The target is a bacterial stress-response A/B barrel domain-containing protein: MTHNVFFWLKDNQNIKLFESEAIKLTLIDSVDRGTLGKTALTPEREVTDKSFTYHLSLSFSNIDAHNAYQDDSIHKDFVSKCKDMWERVIVYDTEDII

The starting antibody Fv, with VH and VL each numbered sequentially: VH: QVQLVQSGAEVKKPGASVKVSCKAFGYTFTNYLMHWVRQAPGQGLEWVGWILMSKGRTRYAQKFQGRVTMTRDTSISTAYMELSRLRSDDTAVYYCARQSLIEDDGDYSWGQGTMVTVSS VL: DIQMTQSPSSVSASVGDRVTIACQASQYTPGPLNWYQQRPGKAPQLLIYADTNLASGVPSRFSGSGSGTDFTLTINSLQPEDFATYYCQQAGIDSTTFGGGTKLEIK

Structure prediction before any mutation:
């Protein structure tokens, strides 16, 4: 399964601190693979939403691994340090069908 | 605080291998990166790579890819760096450095360094 | 690969002076920019992490600033113990690059 998180950061935030703390999430033991990305320079289209600041993508072997990630002290530390930096967060959790 | 103690100085011939150890003392969980950084005499710092102690995942600087292997033994809180096909320009002090993934990022600990001399 | 250009390579100063050391990345790279102090014969010690944050036990006369690709370490009111070599570091998860170092000497 894939855990997709889109962050909208407030203005004038320490983005280096956010990037540093978010990257540590990819090293949590229950995470198979993780990336942190930003809006790509693809053409503007009606279906394109480029308003987000960061996209965190984490893959897990199963839902138990996802739940272990949520309880991990690295994840709790990230939330404690960074929650006041964003104005909006949206999560899309997906299960692979192919 | 965590204290890192490295193995002793080594003298090697070109073409040999060296394996340096770094043992962590104190309250250590495996949620940290162990970096390896070297410093040739009179020169600056050069990053070699890191190992994630919990899973053994590694990243190596491109310059060392294919010549360096990092391993760990979590039962004794020890990281290892092995460098093969040694050349004279591998002569340096090799440091281990611990980066915690849980606490304040300002808690970086360095080992005392291990001198590796490669002489023809 | 990122290259970190550190300037000056050496600086002579007196106790009480203000010293600035510059570090420039060849391109923007995500992750923290750290500063280290290294005294002769000793391992490096962290001074500044994530661009501006003082490491534990570091005096307030040290400060880090900058953004993007241009960074500065400032030492206000230089003390005798501050004569050392200073390194910047772009610390990414996949790779890490150090600057060439700045040797700070007593005038």
């Amino acid at each position: 399964m894939t855990h997709n998180v889109f962050f909208w950061l407030k203005d004038n935030q320490n983005i280096k601190l956010f990037e540093s703390e978010a990257i540590k999430l990819t090293l949590i033991d229950s995470v198979d693979r993780g990336t942190l990305g930003k809006t790509a320079l693809t053409p503007e289209r009606e279906v394109t939403d480029k308003s987000f600041t960061y996209h965190l993508s984490l893959s897990f072997s199963n839902i138990d691994a996802h739940n272990a990630y949520q309880d991990d002290s690295i994840h709790k530390d990230f939330v404690s340090k960074c929650k006041d930096m964003w104005e909006r967060v949206i999560v899309y959790d997906t299960e692979d069908i192919i | 605080q965590v204290q890192l103690v490295q193995s002793g100085a080594e003298v090697k011939k070109p073409g040999a291998s060296v394996k340096v150890s770094c043992k962590a003392f104190g309250y250590t969980f495996t949620n940290y990166l162990m970096h390896w950084v070297r410093q040739a005499p009179g020169q600056g710092l050069e990053w070699v790579g890191w190992i994630l102690m919990s899973k053994g995942r590694t990243r190596y600087a491109q310059k060392f890819q294919g010549r360096v292997t990092m391993t760990r033994d979590t039962s004794i809180s020890t990281a290892y760096m092995e460098l093969s096909r040694l050349r004279s320009d591998d002569t340096a002090v090799y440091y281990c450095a611990r980066q915690s993934l849980i606490e304040d990022d300002g808690d970086y600990s360095w080992g005392q360094g291990t001198m590796v001399t490669v002489s023809s | 690969d990122i290259q970190m250009t550190q300037s000056p390579s050496s600086v002579s100063a007196s106790v009480g002076d203000r010293v600035t050391i510059a570090c420039q990345a060849s391109q923007y790279t995500p992750g923290p920019l750290n500063w280290y102090q290294q005294r002769p014969g000793k391992a490096p010690q962290l001074l500044i992490y994530a661009d501006t944050n003082l490491a534990s036990g570091v005096p307030s006369r040290f400060s880090g600033s900058g953004s993007g690709t241009d960074f500065t370490l400032t030492i206000n009111s230089l003390q005798p113990e501050d004569f050392a070599t200073y390194y910047c570091q772009q610390a990414g998860i996949d790779s890490t690059t150090f600057g060439g170092g700045t040797k700070l000497e007593i005038k």

Every structure and binding effect described here is a computed prediction, and nothing has been measured.

Q: The starting design is our first parent, and its VL Asp51 rests against the target's Lys16. What happens with the edit VL D51F?

A: Predicted binding is far weaker, and we keep the parent. The variant cannot be placed reliably on the target, so there are no new contacts to read. A small acid probably suits the neighboring lysine better than a bulky ring does.

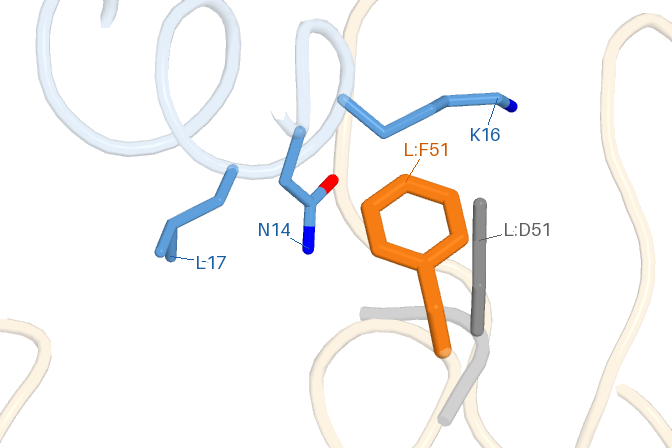
VL D51F laid onto the parent's pose, with the old side chain gray, the new one orange, and target Asn14, Lys16 and Leu17 blue. Dashes in these pictures mark polar contacts in a single prediction; the text goes by what most predictions agree on, which may be fewer bonds.

Q: VH Asp105 forms a salt bridge with target Lys24 but also lies near the negative charge of target Glu21. What should we expect from VH D105H?

A: The predicted effect is about neutral, so the parent stays. The histidine finds no lasting contact, while VH Leu52 settles against target Leu27. Losing an attraction and a repulsion together may leave the balance unchanged.

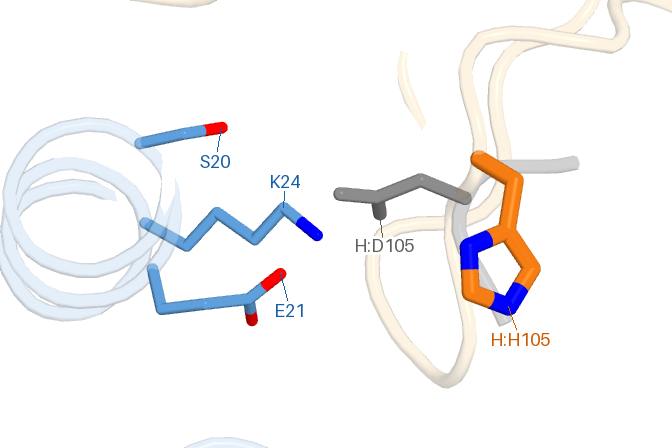
VH D105H beside target Ser20, Glu21 and Lys24.

Q: In CDR-L1, VL Pro32 sits against Ser20 on a target helix. How does VL P32Q fare?

A: It has a large negative predicted effect and is dropped. No dependable bound arrangement emerges, so we can only suspect that this spot prefers a nonpolar ring to a flexible, polar amide.

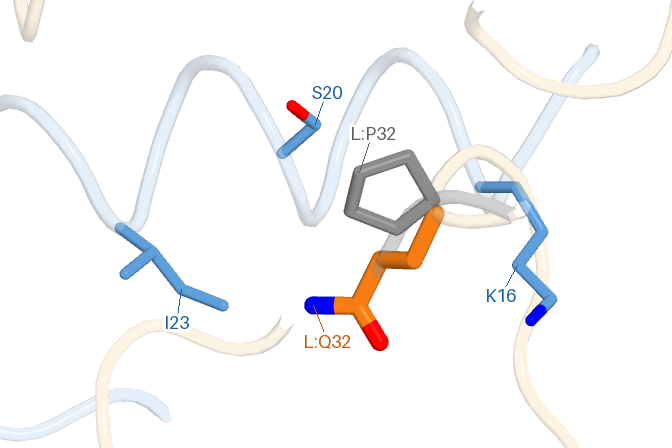
VL P32Q laid onto the parent's pose, near target Lys16, Ser20 and Ile23.

Q: Neither VH Gly106 in CDR-H3 nor VL Leu33 in CDR-L1 is in regular contact with the target. What if we combine VH G106Y and VL L33F?

A: Predicted binding is stronger, and both edits enter the new parent. VH Tyr106 lies against target Leu17 and hydrogen bonds to target Ser20 and Glu21, while VL Phe33 makes no consistent contact. Target Asp77 gains packing from VH Ile102 and a hydrogen bond from the VH Glu103 backbone, though the like charge of VH Asp105 is now nearby. The tyrosine's reach is a tempting explanation, but this variant cannot separate the two edits.

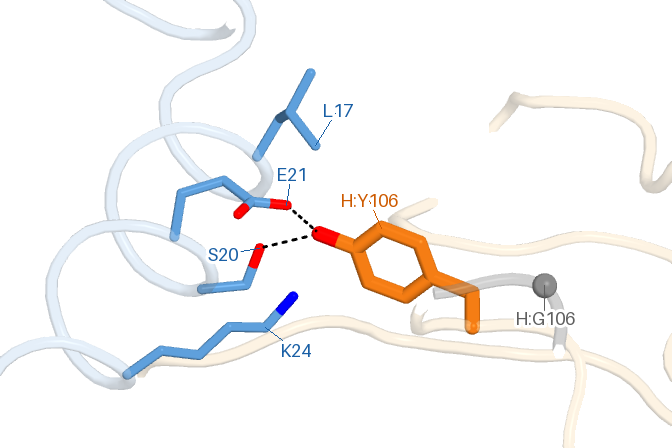
VH G106Y with target Leu17, Ser20, Glu21 and Lys24.

Q: VH Leu52 in CDR-H2 only grazes the target's Leu27 and Asp29. What does VH L52N do?

A: It weakens predicted binding, so the leucine stays. The asparagine just brushes target Leu27. Elsewhere, the backbones of VL Gly31 and VL Ala50 gain hydrogen bonds to target Glu19 and Asn14 respectively, and VL Ala50 meets target Leu17. These gains apparently do not repay the cost of putting a polar amide beside a hydrophobic side chain.

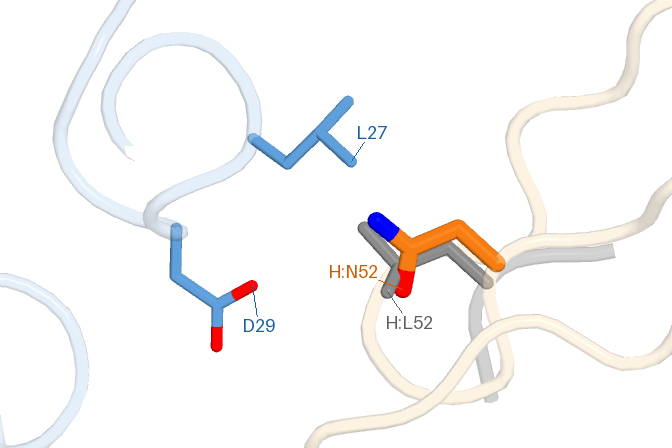
VH L52N near target Leu27 and Asp29.

Q: VH Asn31 in CDR-H1 hydrogen bonds to target Ser73, and the backbone of VL Thr29 in CDR-L1 bonds to target Lys16. What follows from VH N31Y together with VL T29S?

A: Predicted binding hardly moves, and neither edit is kept. VH Tyr31 lies against target Asp29, Asp72 and Ile74, with hydrogen bonds to the target's Asp72 and Asp29 backbone. VL Ser29 keeps only a faint contact with target Lys16. A gain at one site may cancel a loss at the other, or both may matter little.

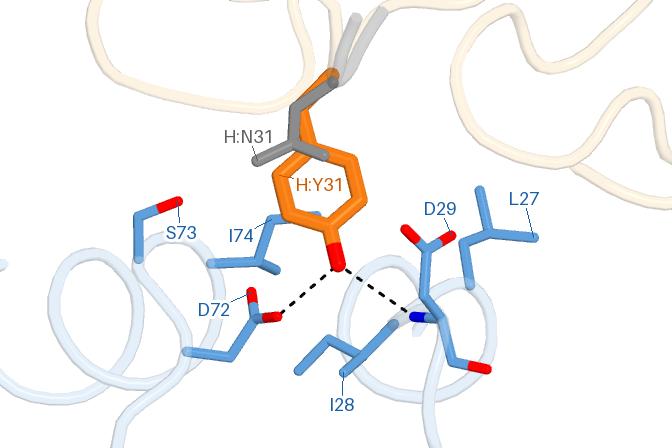
VH N31Y among target Leu27, Ile28, Asp29, Asp72, Ser73 and Ile74.

Q: VH Arg57 in CDR-H2 hydrogen bonds to the backbone of target Thr26. What comes of reversing its charge with VH R57E?

A: The predicted effect is negligible, and the parent stands. The glutamate has no stable partner, and VH Lys55 shifts its hydrogen bonding from the backbone of target Asp29 to those of target Ile28 and Val31. That rearrangement may make up for the lost bond.

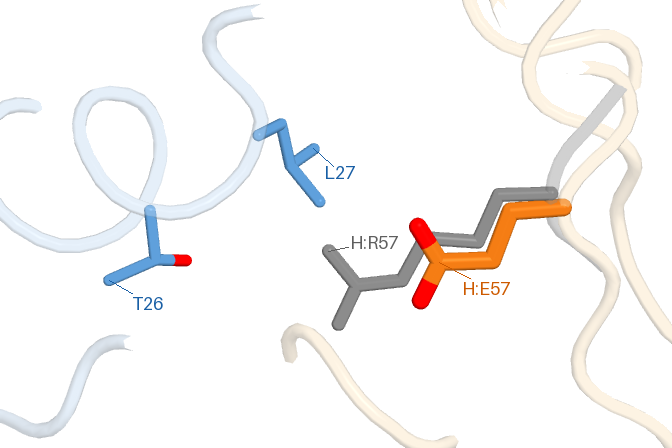
VH R57E beside target Thr26 and Leu27.

Q: Return to VL Pro32, still resting on target Ser20. What would you expect from VL P32F?

A: The predicted effect is positive, and this variant becomes the parent. VL Phe32 lies against target Lys16 and Leu17. VL Asp51 gains a salt bridge to that lysine, while VL Gln90 loses its hydrogen bond to it. VL Pro30 now meets target Ile23, and VH Tyr106 presses on target Ser20. Since glutamine fares so poorly here, the likely benefit is a broader nonpolar surface against the leucine and the lysine's hydrocarbon stem.

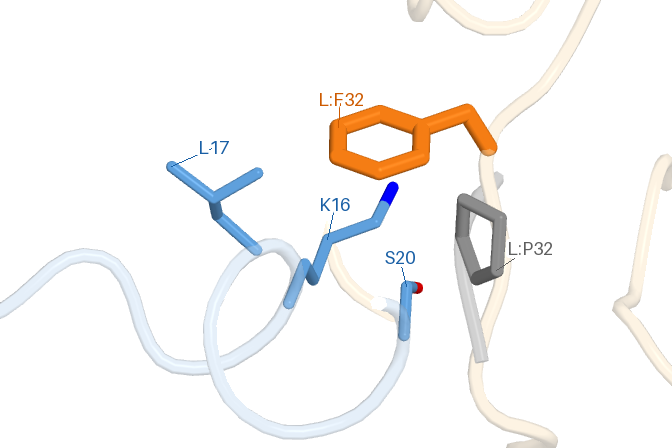
VL P32F with target Lys16, Leu17 and Ser20.

Q: VH Tyr106 covers target Leu17 and Ser20 and hydrogen bonds to target Glu21. How does VH Y106N compare?

A: Predicted binding becomes much weaker, so the tyrosine remains. Asparagine holds no contact with the target, presumably because it is too short to reach the helix. This single edit shows that the current parent depends on the tyrosine, although it says nothing about VL Phe33.

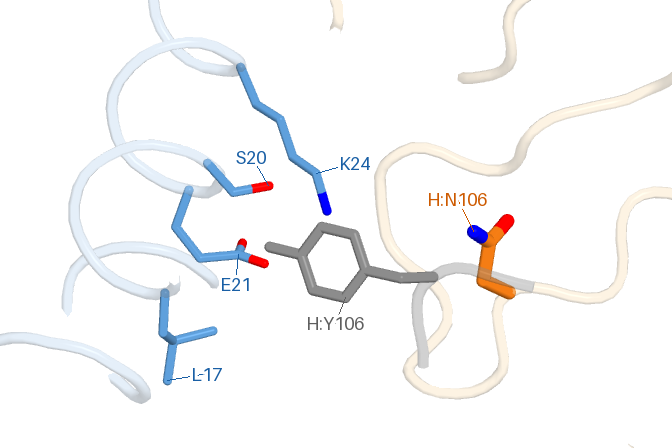
VH Y106N facing target Leu17, Ser20, Glu21 and Lys24.

Q: VL Asp94 in CDR-L3 has no consistent partner on the target. What happens with VL D94L?

A: Stronger predicted binding makes this the new parent. VL Leu94 rests against target Ile23, and VH Trp50 gains contact with target Leu27. A leucine can plausibly bury part of this hydrophobic patch, whereas an aspartate prefers to stay in water.

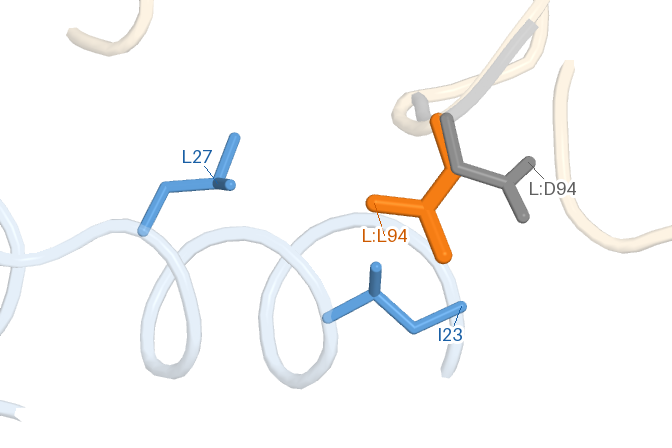
VL D94L near target Ile23 and Leu27.

Q: VH Ile102 in CDR-H3 leans on target Ile74 and Asp77. What does trimming it by one carbon, with VH I102V, do?

A: Predicted binding is about the same, and the isoleucine stays. Valine keeps both partners and also touches target Ser73, so either branched side chain seems adequate.

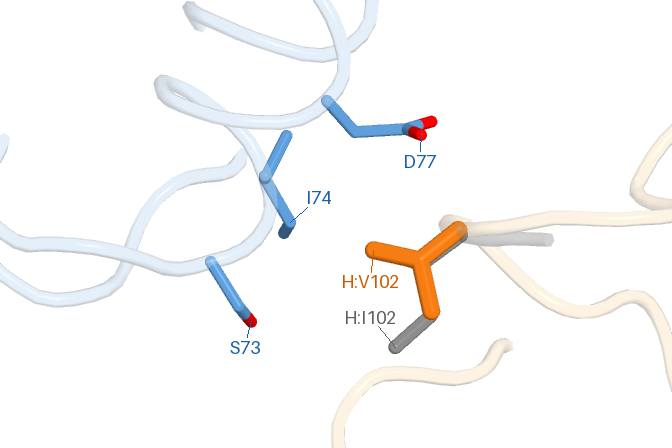
VH I102V with target Ser73, Ile74 and Asp77.

Q: In the same loop, VH Asp104 only skims target Lys81. What if VH D104G removes its side chain?

A: There is no appreciable predicted effect, and the edit is not kept. Glycine skims the same lysine, and the VH Leu101 backbone gains a hydrogen bond to target Lys24. The acid probably contributes little.

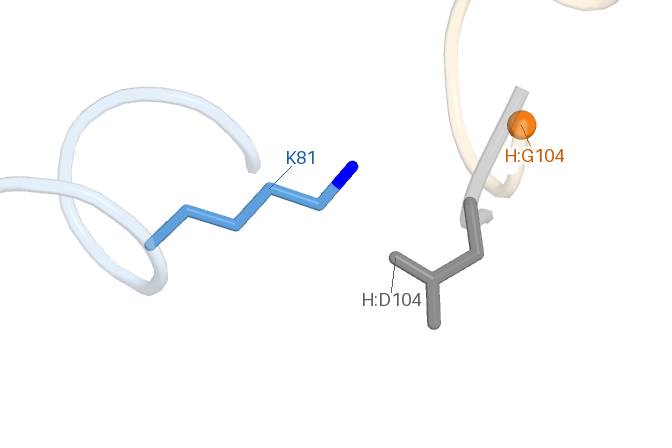
VH D104G beside target Lys81.

Q: VH Asn31 now bonds to target Ser73 and touches target Ile74, while VH Leu52 rests on target Leu27. How does VH N31D combined with VH L52N fare?

A: The predicted effect is negative, and both edits are dropped. VH Asp31 keeps the hydrogen bond but sits near another acid, target Asp72. VH Asn52 scarcely reaches target Leu27 and Asp29. In addition, VH Leu33 loses target Leu27, VH Arg57 loses its bond to target Thr26, and VH Asp104 approaches the like charge of target Glu21. VH L52N alone is unfavorable in an earlier parent and could explain the result, so the cost of VH D31's charge remains uncertain.

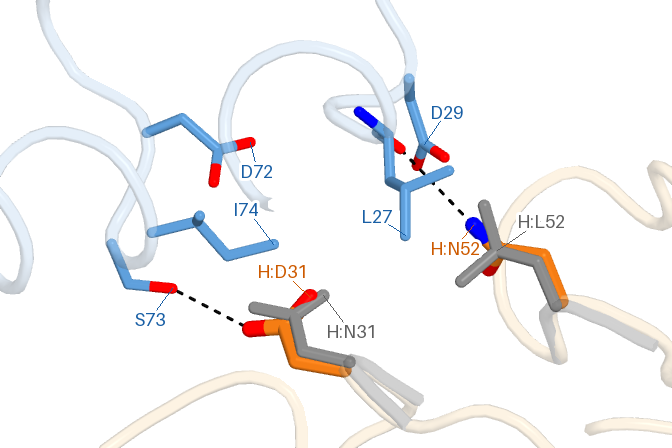
VH N31D and VH L52N with target Leu27, Asp29, Asp72, Ser73 and Ile74.

Q: VL Ile93 in CDR-L3 sits against target Ser20, Ile23 and Lys24. What do you expect of VL I93N?

A: Predicted binding is far weaker, and the parent is retained. The asparagine hydrogen bonds to the backbone of target Ser20, and VH Lys55 gains a bond to that of target Val31, but the isoleucine's packing is gone. New hydrogen bonds seem a poor trade for buried nonpolar surface here.

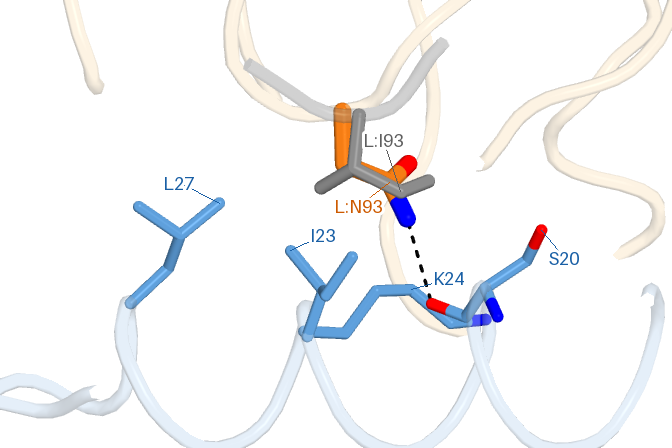
VL I93N among target Ser20, Ile23, Lys24 and Leu27.

Q: VH Glu103 in CDR-H3 makes only glancing contact with target Asp77 and Lys81. What does shortening it with VH E103D do?

A: It leaves predicted binding essentially unchanged, so the glutamate stays. The aspartate lies near the like charge of target Asp77, but water may screen the repulsion at this loose contact.

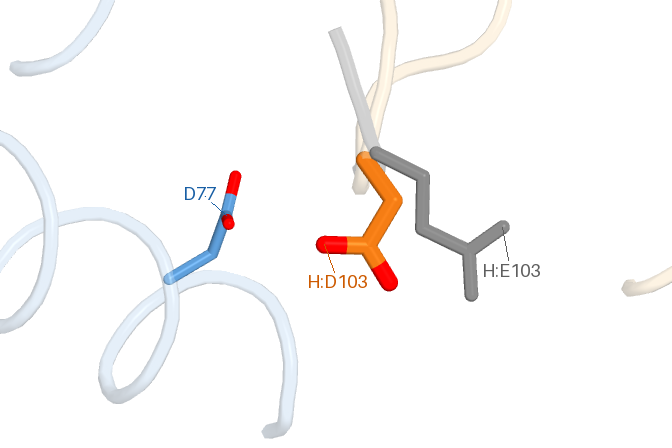
VH E103D beside target Asp77.

Q: The backbone of VL Gly31 in CDR-L1 hydrogen bonds to target Lys16 and Ser20. What happens with VL G31D?

A: Weaker predicted binding leaves the parent in place. VL Asp31 keeps only the bond to target Lys16. VL Tyr28 loses its hold on target Glu19 and VL Pro30 leaves target Ile23, although the VH Glu103 backbone gains a bond to target Lys81. Adding a side chain probably disturbs the loop's close fit to the helix.

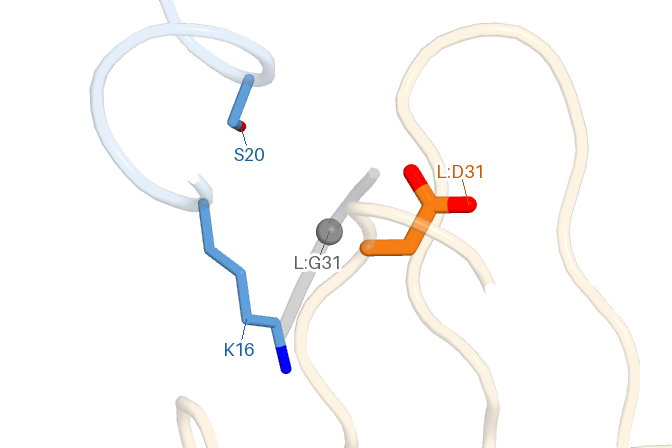
VL G31D with target Lys16 and Ser20.

The best design overall carries VH G106Y, VL P32F, VL L33F and VL D94L. Its predicted binding is far stronger than that of the starting design, and its interface is modelled with confidence.

Its sequence is: VH: QVQLVQSGAEVKKPGASVKVSCKAFGYTFTNYLMHWVRQAPGQGLEWVGWILMSKGRTRYAQKFQGRVTMTRDTSISTAYMELSRLRSDDTAVYYCARQSLIEDDYDYSWGQGTMVTVSS VL: DIQMTQSPSSVSASVGDRVTIACQASQYTPGFFNWYQQRPGKAPQLLIYADTNLASGVPSRFSGSGSGTDFTLTINSLQPEDFATYYCQQAGILSTTFGGGTKLEIK

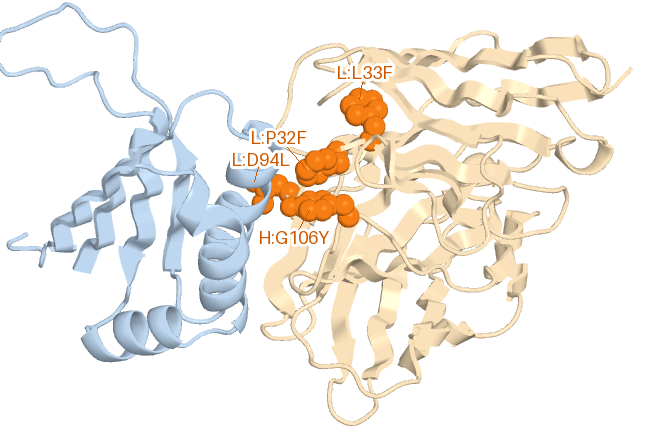
The final complex, with the target pale blue, the binder pale orange, and side chains that differ from the start as orange spheres.

What, then, does this target want from a binder? The predictions favor nonpolar coverage of the target helix from Lys16 to Leu27. That means aromatic rings at VH 106 and VL 32 around target Leu17, branched hydrophobic side chains at VL 93 and VL 94 against target Ile23, and leucine at VH 52 beside target Leu27. They also favor aspartate at VL 51 next to target Lys16, and glycine at VL 31, whose backbone bonds to the helix.

In the model, VH Leu101 and VH Ile102 extend the interface to target Ile74, with valine serving about as well at VH 102. VH Ser54 and VH Lys55 hydrogen bond to target Asp29, though no edit tests them. VH 57 and VH 103 to 105 tolerate the edits tried but gain nothing from them.

The predictions argue against polar amides at VH 52, VH 106, VL 32 and VL 93, a bulky ring at VL 51, and an acid at VL 31. They disfavor giving up packing on this helix, even when a new hydrogen bond comes in exchange.